A minibinder for a tetratricopeptide repeat protein

A surface that mixes hydrocarbon with charge sets a binder two tasks: cover the nonpolar side chains, and leave each nearby charge with a partner or access to water. This site, on a tetratricopeptide repeat-containing protein from Dysgonomonas macrotermitis, is such a surface. Its helices and loops display leucines and aromatic rings among acidic and basic residues.

Target sequence: MEKYFTLDQINEYNRHLEDLETQIEHSESKEPYSSFHYYLYSKLTEINNLKSDNPSLELVAARIYSLIAGYDREYPAIYNNLGCVLFRFAKFTNDFTDYNEEIKQLLFKSEEMSNQIAAYNLACYYSFINRKEESLKWLRLMASKSYNKPTTTIDREMLENDSDFNNIKYEPEFGEFLEKYYSHASVSD

Starting minibinder, 65 residues: RELNKFDYIYLSAARRYLRKLLERGRREKAREFLEIFGEFTVRNDEGVVELARKYGLEEFIERFR

In silico complex, binder last:
């Protein structure tokens, strides 16, 4: 129904984050950490389910990822997830100039750590900024490279329906990519 | 607490958003930004303090310093 958090809801999330962070900083027990961890992921899920284009919500999400990294072991996926948050943030603000390098370096790092979905997201990024050759390079790498953390959810329907590929999806090379790696016949889970 | 590399990425993104709001004359949105994000950003990023000074928002950020 409503597309955006209100200012009051965002302030409440920030106040709660600050309270939990303070509890963690002044505690020798792991109980505040466990509550903090579950609260943070619950709020990321809420933000993601809103599908909002509110830049302030993307900054809240970026803050949550920074807190997770500060109080939890760094996961290979955190680079990908923060890169995607900055990518969405740049889209919502229509301002890529200040963020391009950071988005790329985060996604590059995650892919170097063998995270296949980061290659997918690099392809999305380059397609969105109208860099066809780079986008196709990452799509081919995503589909051909052996990853320690492969993504079983990437399929032809996802590639065809992702609006981030709108700039390249009618190019012959995109169709050729799909037929080579995601044909309708026989290549299966 | 000690800041990690993700804290610095967040701080940089937040500062750049504030700069963009101020450059575009969106002063009320910039005040809203500082109300929401000022506790962490003002305390940990001199660039945010400098932007506030440049655009006449020093009095508003004093509560976070």
């Amino acid at each position: 129904m409503e597309k955006y958090f209100t200012l009051d809801q965002i302030n409440e999330y920030n106040r709660h984050l600050e309270d939990l962070e303070t509890q963690i900083e002044h505690s020798e027990s792991k109980e505040p950490y466990s509550s903090f961890h579950y609260y943070l992921y619950s709020k990321l899920t809420e933000i993601n389910n809103l599908k909002s284009d509110n830049p302030s919500l993307e900054l809240v999400a970026a803050r949550i990822y920074s807190l997770i990294a500060g109080y939890d072991r760094e996961y290979p996926a955190i680079y990908n997830n923060l890169g995607c948050v900055l990518f969405r943030f740049a889209k919502f603000t229509n301002d890529f100039t200040d963020y391009n390098e950071e988005i790329k370096q985060l996604l590059f790092k995650s892919e170097e750590m063998s995270n296949q979905i980061a290659a997918y997201n690099l392809a999305c990024y380059y397609s969105f900024i109208n860099r066809k050759e780079e986008s196709l390079k990452w799509l081919r790498l995503m589909a051909s490279k052996s990853y320690n953390k492969p993504t079983t959810t990437i399929d032809r329907e996802m590639l065809e329906n992702d609006s981030d590929f709108n700039n390249i999806k009618y190019e012959p090379e995109f169709g050729e990519f799909l037929e080579k790696y995601y044909s309708h016949a026989s290549v299966s889970d | 607490r000690e800041l990690n590399k993700f804290d610095y990425i967040y701080l940089s993104a937040a500062r750049r958003y504030l700069r963009k709001l101020l450059e575009r004359g969106r002063r009320e949105k910039a005040r809203e930004f500082l109300e929401i994000f000022g506790e962490f950003t003002v305390r940990n990023d001199e660039g945010v303090v400098e932007l506030a000074r440049k655009y006449g928002l020093e009095e508003f950020i004093e509560r976070f310093r």

All structures and changes in binding here are computed predictions, with nothing measured. Each design modifies the template, meaning the best binder so far. Target residues are labelled as such, and all others belong to the binder.

Against the starting template, D7N/Y17M likely loses on binding by a wide margin. In the binder's first helix, D7 forms a salt bridge with target R63 and a hydrogen bond with target S66, while Y17 lies against target P55, L59, F89 and T93. The variant has no reliable modelled placement, so either the missing charge or the missing ring could be responsible.

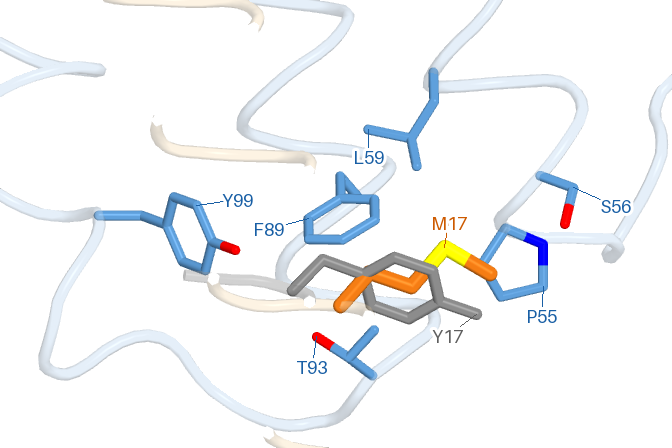
Y17M near target P55, L59, F89 and T93, with the old side chain gray, the new one orange and target residues blue. Throughout, dashed lines are the polar contacts of just the one model drawn; some don't hold up in repeat predictions, and the text doesn't count them.

The predicted affinity conferred by Y10Q/Y17E/I36M falls far below the template's. Y10 normally covers target L59, A62 and R63, and I36, in the second helix, meets target L7 and I10. The new contacts are uncertain, but replacing two rings with polar side chains plausibly leaves the surface around target L59 poorly covered.

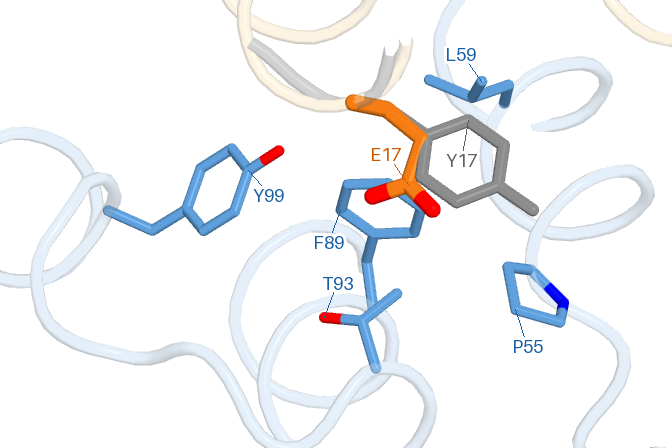
Y17E, laid onto the template's pose, with target P55, L59, F89 and T93.

Introducing D7T/Y17M/I36Y is predicted to decrease affinity. Threonine cannot reproduce the salt bridge from D7 to target R63, methionine lacks the flat face of Y17, and tyrosine adds bulk where I36 met the target. With no dependable complex, these effects cannot be separated.

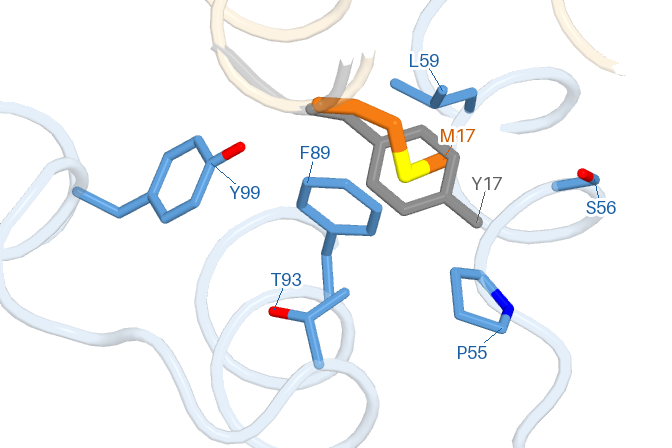
Y17M, overlaid on the template's pose, beside target P55, L59 and F89.

Per the model, F6H/E32P probably lowers affinity sharply. F6, in the first helix, nestles among target residues including A69, I78, Y79 and L82, while E32 touches target L7. Histidine is more polar than phenylalanine, and proline may distort the second helix, though no trustworthy structure supports either explanation.

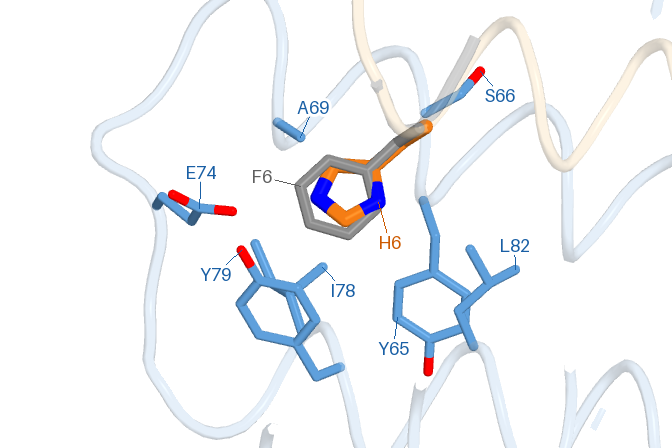
F6H, placed on the template's pose, among target A69, I78, Y79 and L82.

Against the template, I9K/Y17M likely loses on binding. I9 rests on target L82 and L106, neighbours that suit a branched hydrocarbon. Where the lysine would settle is unclear, and the simultaneous loss of the Y17 ring prevents blaming its charge alone.

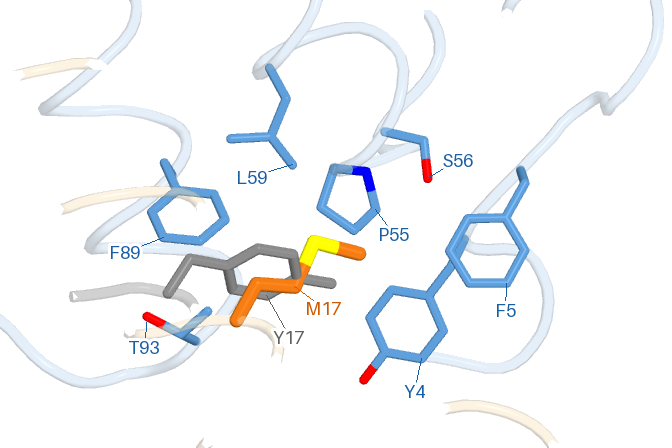
Y17M with target Y4, F5, P55, L59 and F89.

The affinity expected from N4L/D7T/Y17K trails far behind the template's. The loop residue N4 only grazes target S66, A69 and G70. The other substitutions remove the acid paired with target R63 and put a charge where Y17 covered a largely nonpolar patch. Those seem likelier liabilities, although the variant cannot be placed with confidence.

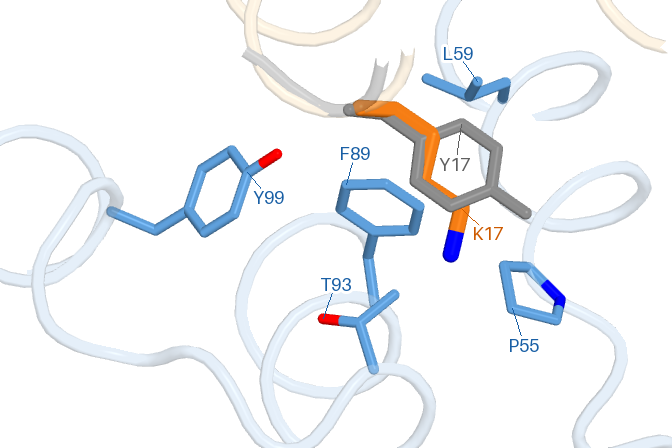
Y17K, superimposed on the template's pose, near target P55, L59 and F89.

Introducing N4Q/R16Q greatly decreases the computed affinity. R16, in the first helix, forms a salt bridge with target E102, hydrogen bonds to the backbone of target D98 and leans on target Y99. Neutral glutamine may serve this acidic region less well, but its contacts are unresolved and N4Q could also contribute.

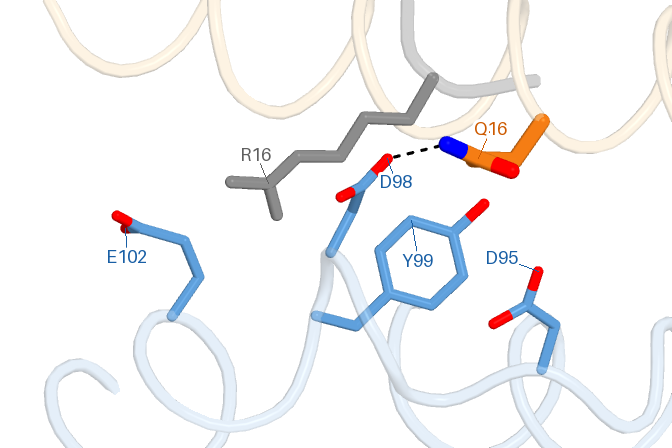
R16Q beside target D95, D98, Y99 and E102.

According to the model, F6Y/F37I probably lowers affinity. Position 6 gains a hydroxyl, while position 37, in the second helix, loses the ring that lay against target S56, L59 and V60. No reliable arrangement emerges to show which change is costly.

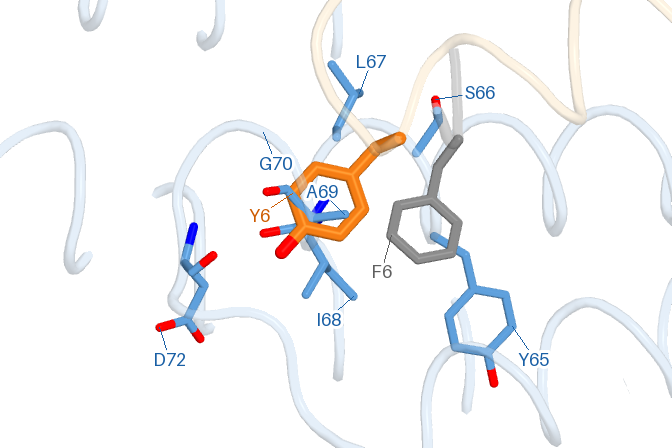
F6Y, laid onto the template's pose, near target S66, A69 and G70.

Compared with the template, R16H/I36K likely loses on binding. Histidine is shorter than arginine and mostly neutral, so it is a doubtful partner for target E102. Lysine brings charge to a position facing target L7 and I10. Both are possible costs, but the bound geometry is uncertain. The starting binder remains the template.

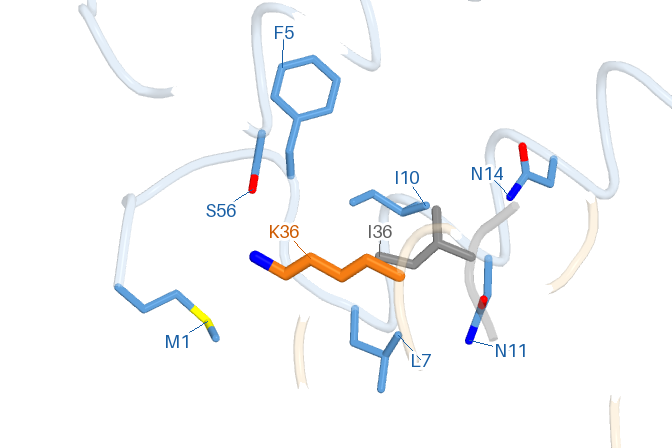
I36K with target F5, L7, I10 and N14.

The predicted affinity conferred by N4T/E39K far exceeds the template's. E39, in the second helix, had no stable partner, whereas K39 lies against target E18 and forms a salt bridge with it. T4 merely brushes target G70. The charge reversal is the more evident explanation, though it is not tested alone. The gain comes despite K5 losing target Y79 and R1 losing target Y71. Both substitutions enter the template.

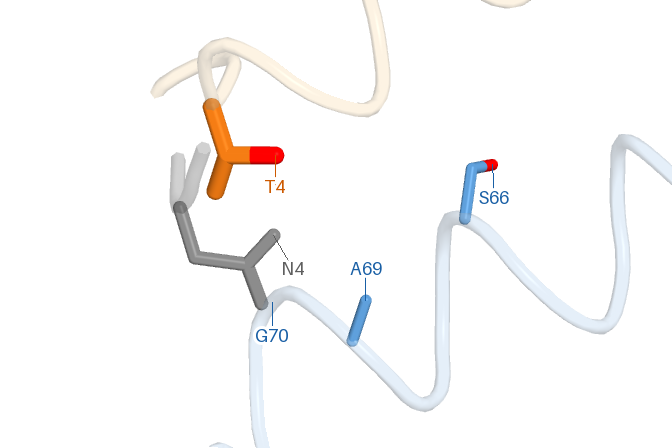
N4T near target S66, A69 and G70.

Introducing Y10F/R16F leaves predicted affinity about the same. F10 keeps the contacts with target L59, A62 and R63, suggesting that the hydroxyl is dispensable. In this template R16 pairs with target D95 and D98, while F16 instead rests on target F89 and T93. Nonpolar contact may compensate for the lost salt bridges. Neither substitution is kept.

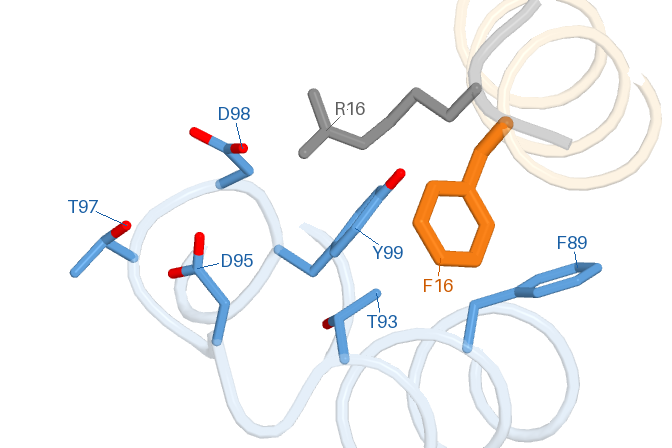
R16F among target F89, T93, D95 and D98.

Per the model, K5E/F6Y/F37H probably boosts affinity. H37 retains contact with target L59 and V60 and adds a hydrogen bond to the backbone of target S56. Y6 keeps the same neighbours as F6, and position 5 has no steady partner before or after. Elsewhere, K29 and E32 gain hydrogen bonds to the backbone of target K3 and F5, respectively. Since F6Y also appeared in the losing pair with F37I, its companions probably make the difference. All three substitutions are carried forward.

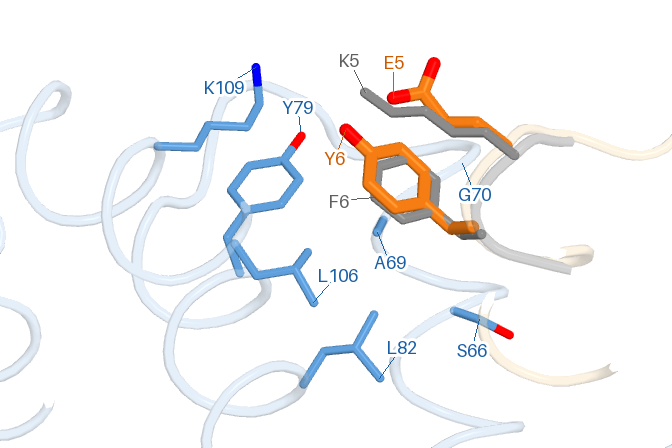
F6Y and K5E with target S66, A69, Y79 and L106.

Against this template, I9K/K20N/I36F likely loses heavily on binding. K9 gains a salt bridge with target E102, and F36 extends its reach to target Y13 and V60. However, N20 gives up the salt bridge with target D95, R16 loses its hydrogen bond to the target D98 backbone, and Y17 leaves target T93. Loosening this end of the first helix may outweigh the added contacts.

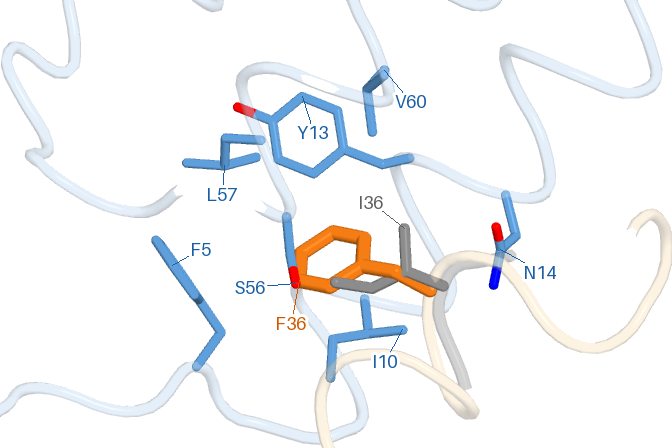
I36F among target F5, I10, Y13 and V60.

The modelled affinity conferred by Y10E/A14E falls far short of the template's. E10 abandons the ring's contacts with target L59, A62 and R63. Although E14 pairs with target R63, the binder shifts, separating R1 from target E21 and E25, and T4 from target G70. Two acids appear to be a poor exchange for a ring and a methyl beside target L59.

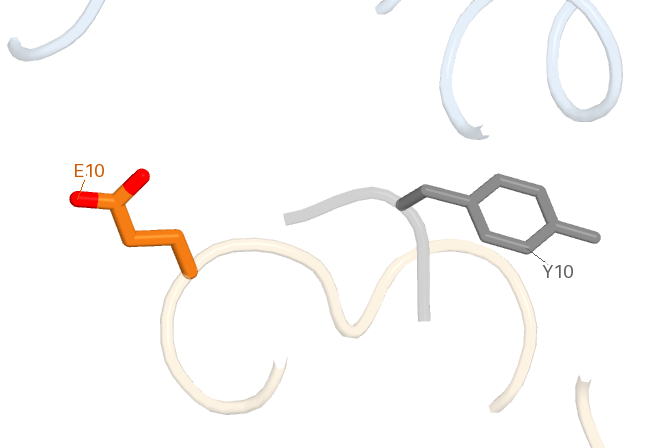
Y10E, with the old binder laid onto the new pose.

Introducing Y6F/E32K/H37Q is predicted to decrease affinity greatly. F6 preserves the ring's contacts, but K32 loses hydrogen bonds to target N54 and the target F5 backbone. Q37 only skims the patch that H37 occupied, and K29 releases target E2 and K3. The damage thus seems to lie along the second helix, though no single substitution is isolated.

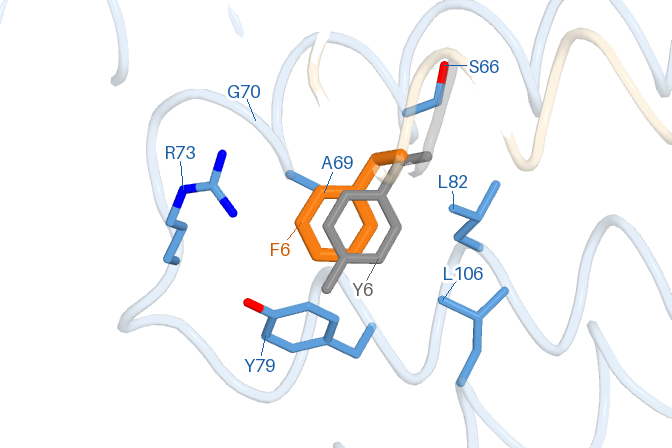
Y6F beside target S66, A69, G70, Y79 and L106.

In the model, A13V/F40W probably raises affinity. A13, in the first helix, contacted only target Y99, whereas valine also reaches target L86, F89 and E102. In the second helix, W40 keeps the contact F40 made with target R63 and adds target E21 and L67. Both larger side chains plausibly fill spare room, and R24 also gains a salt bridge with target D95. This design becomes the template.

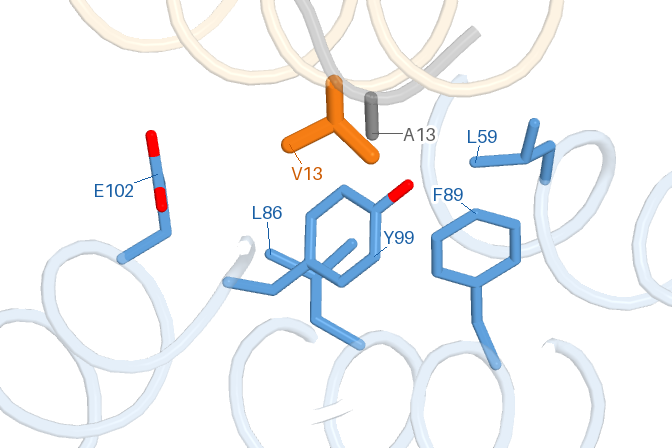
A13V among target L86, F89, Y99 and E102.

Against the template, A14R/E35S likely loses on binding by a large margin. Arginine presses on target L59, which alanine scarcely reached, while position 35 loses its contact with target I10 and its backbone hydrogen bond to target N14. The binder shifts, and Y6, V13 and R16 each lose contact with a neighbour. As with A14E, a long charged residue at position 14 may displace the helix, but both designs contain another substitution.

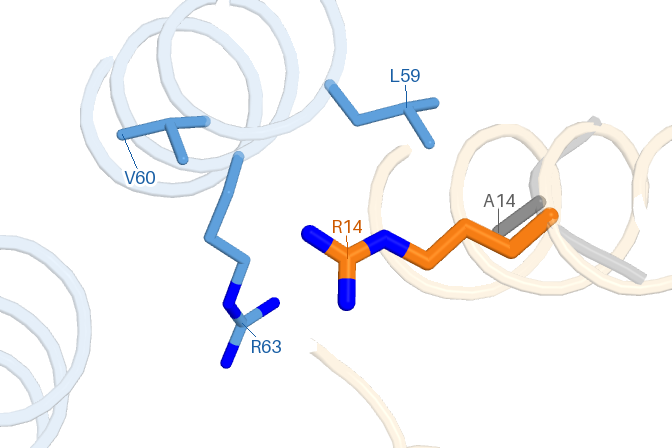
A14R near target L59, V60 and R63.

The best design overall carries N4T/K5E/F6Y/A13V/F37H/E39K/F40W. It is predicted to bind far better than the starting binder, and its interface is modelled with confidence.

Final sequence: RELTEYDYIYLSVARRYLRKLLERGRREKAREFLEIHGKWTVRNDEGVVELARKYGLEEFIERFR

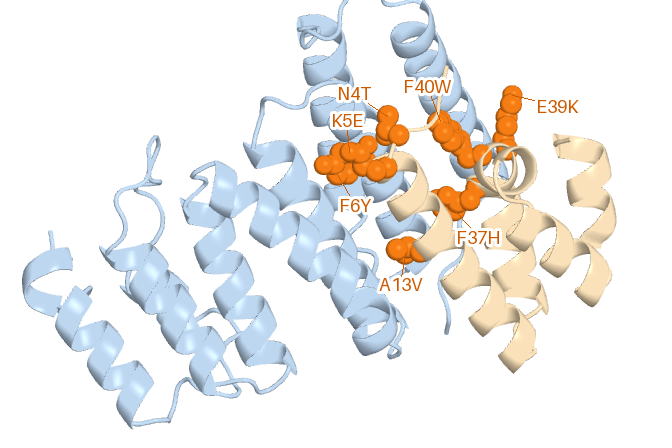
The final complex, with the target pale blue, the binder pale orange and side chains that differ from the start as orange spheres.

The predictions favor a first helix with a largely nonpolar face: aromatic rings at positions 6, 10 and 17, isoleucine at 9, valine at 13 and a small residue at 14. This face covers the target from Y79 and L106 across to P55 and F89. At its edge, K20 and R24 complement target D95, and R16 pairs with target E102, although phenylalanine at 16 is tolerated alongside Y10F. E5 reaches target R73 in the final complex.

On the second helix, they favor K29 and E32 for hydrogen bonds to the target's N-terminal backbone, E35 and I36 against target I10, and histidine at 37 to combine ring contact with a hydrogen bond. A positive residue at 39 suits target E18, and a broad aromatic at 40 suits target R63 and L67.

Because the substitutions come in groups, these preferences are inferences. They argue against removing the rings at 10 and 17, neutralizing D7 or K20, placing charges at 9 or 14, and putting proline in the second helix. They also suggest that a new salt bridge is a poor bargain when it comes with a shifted binder or a loosened hold around target D95.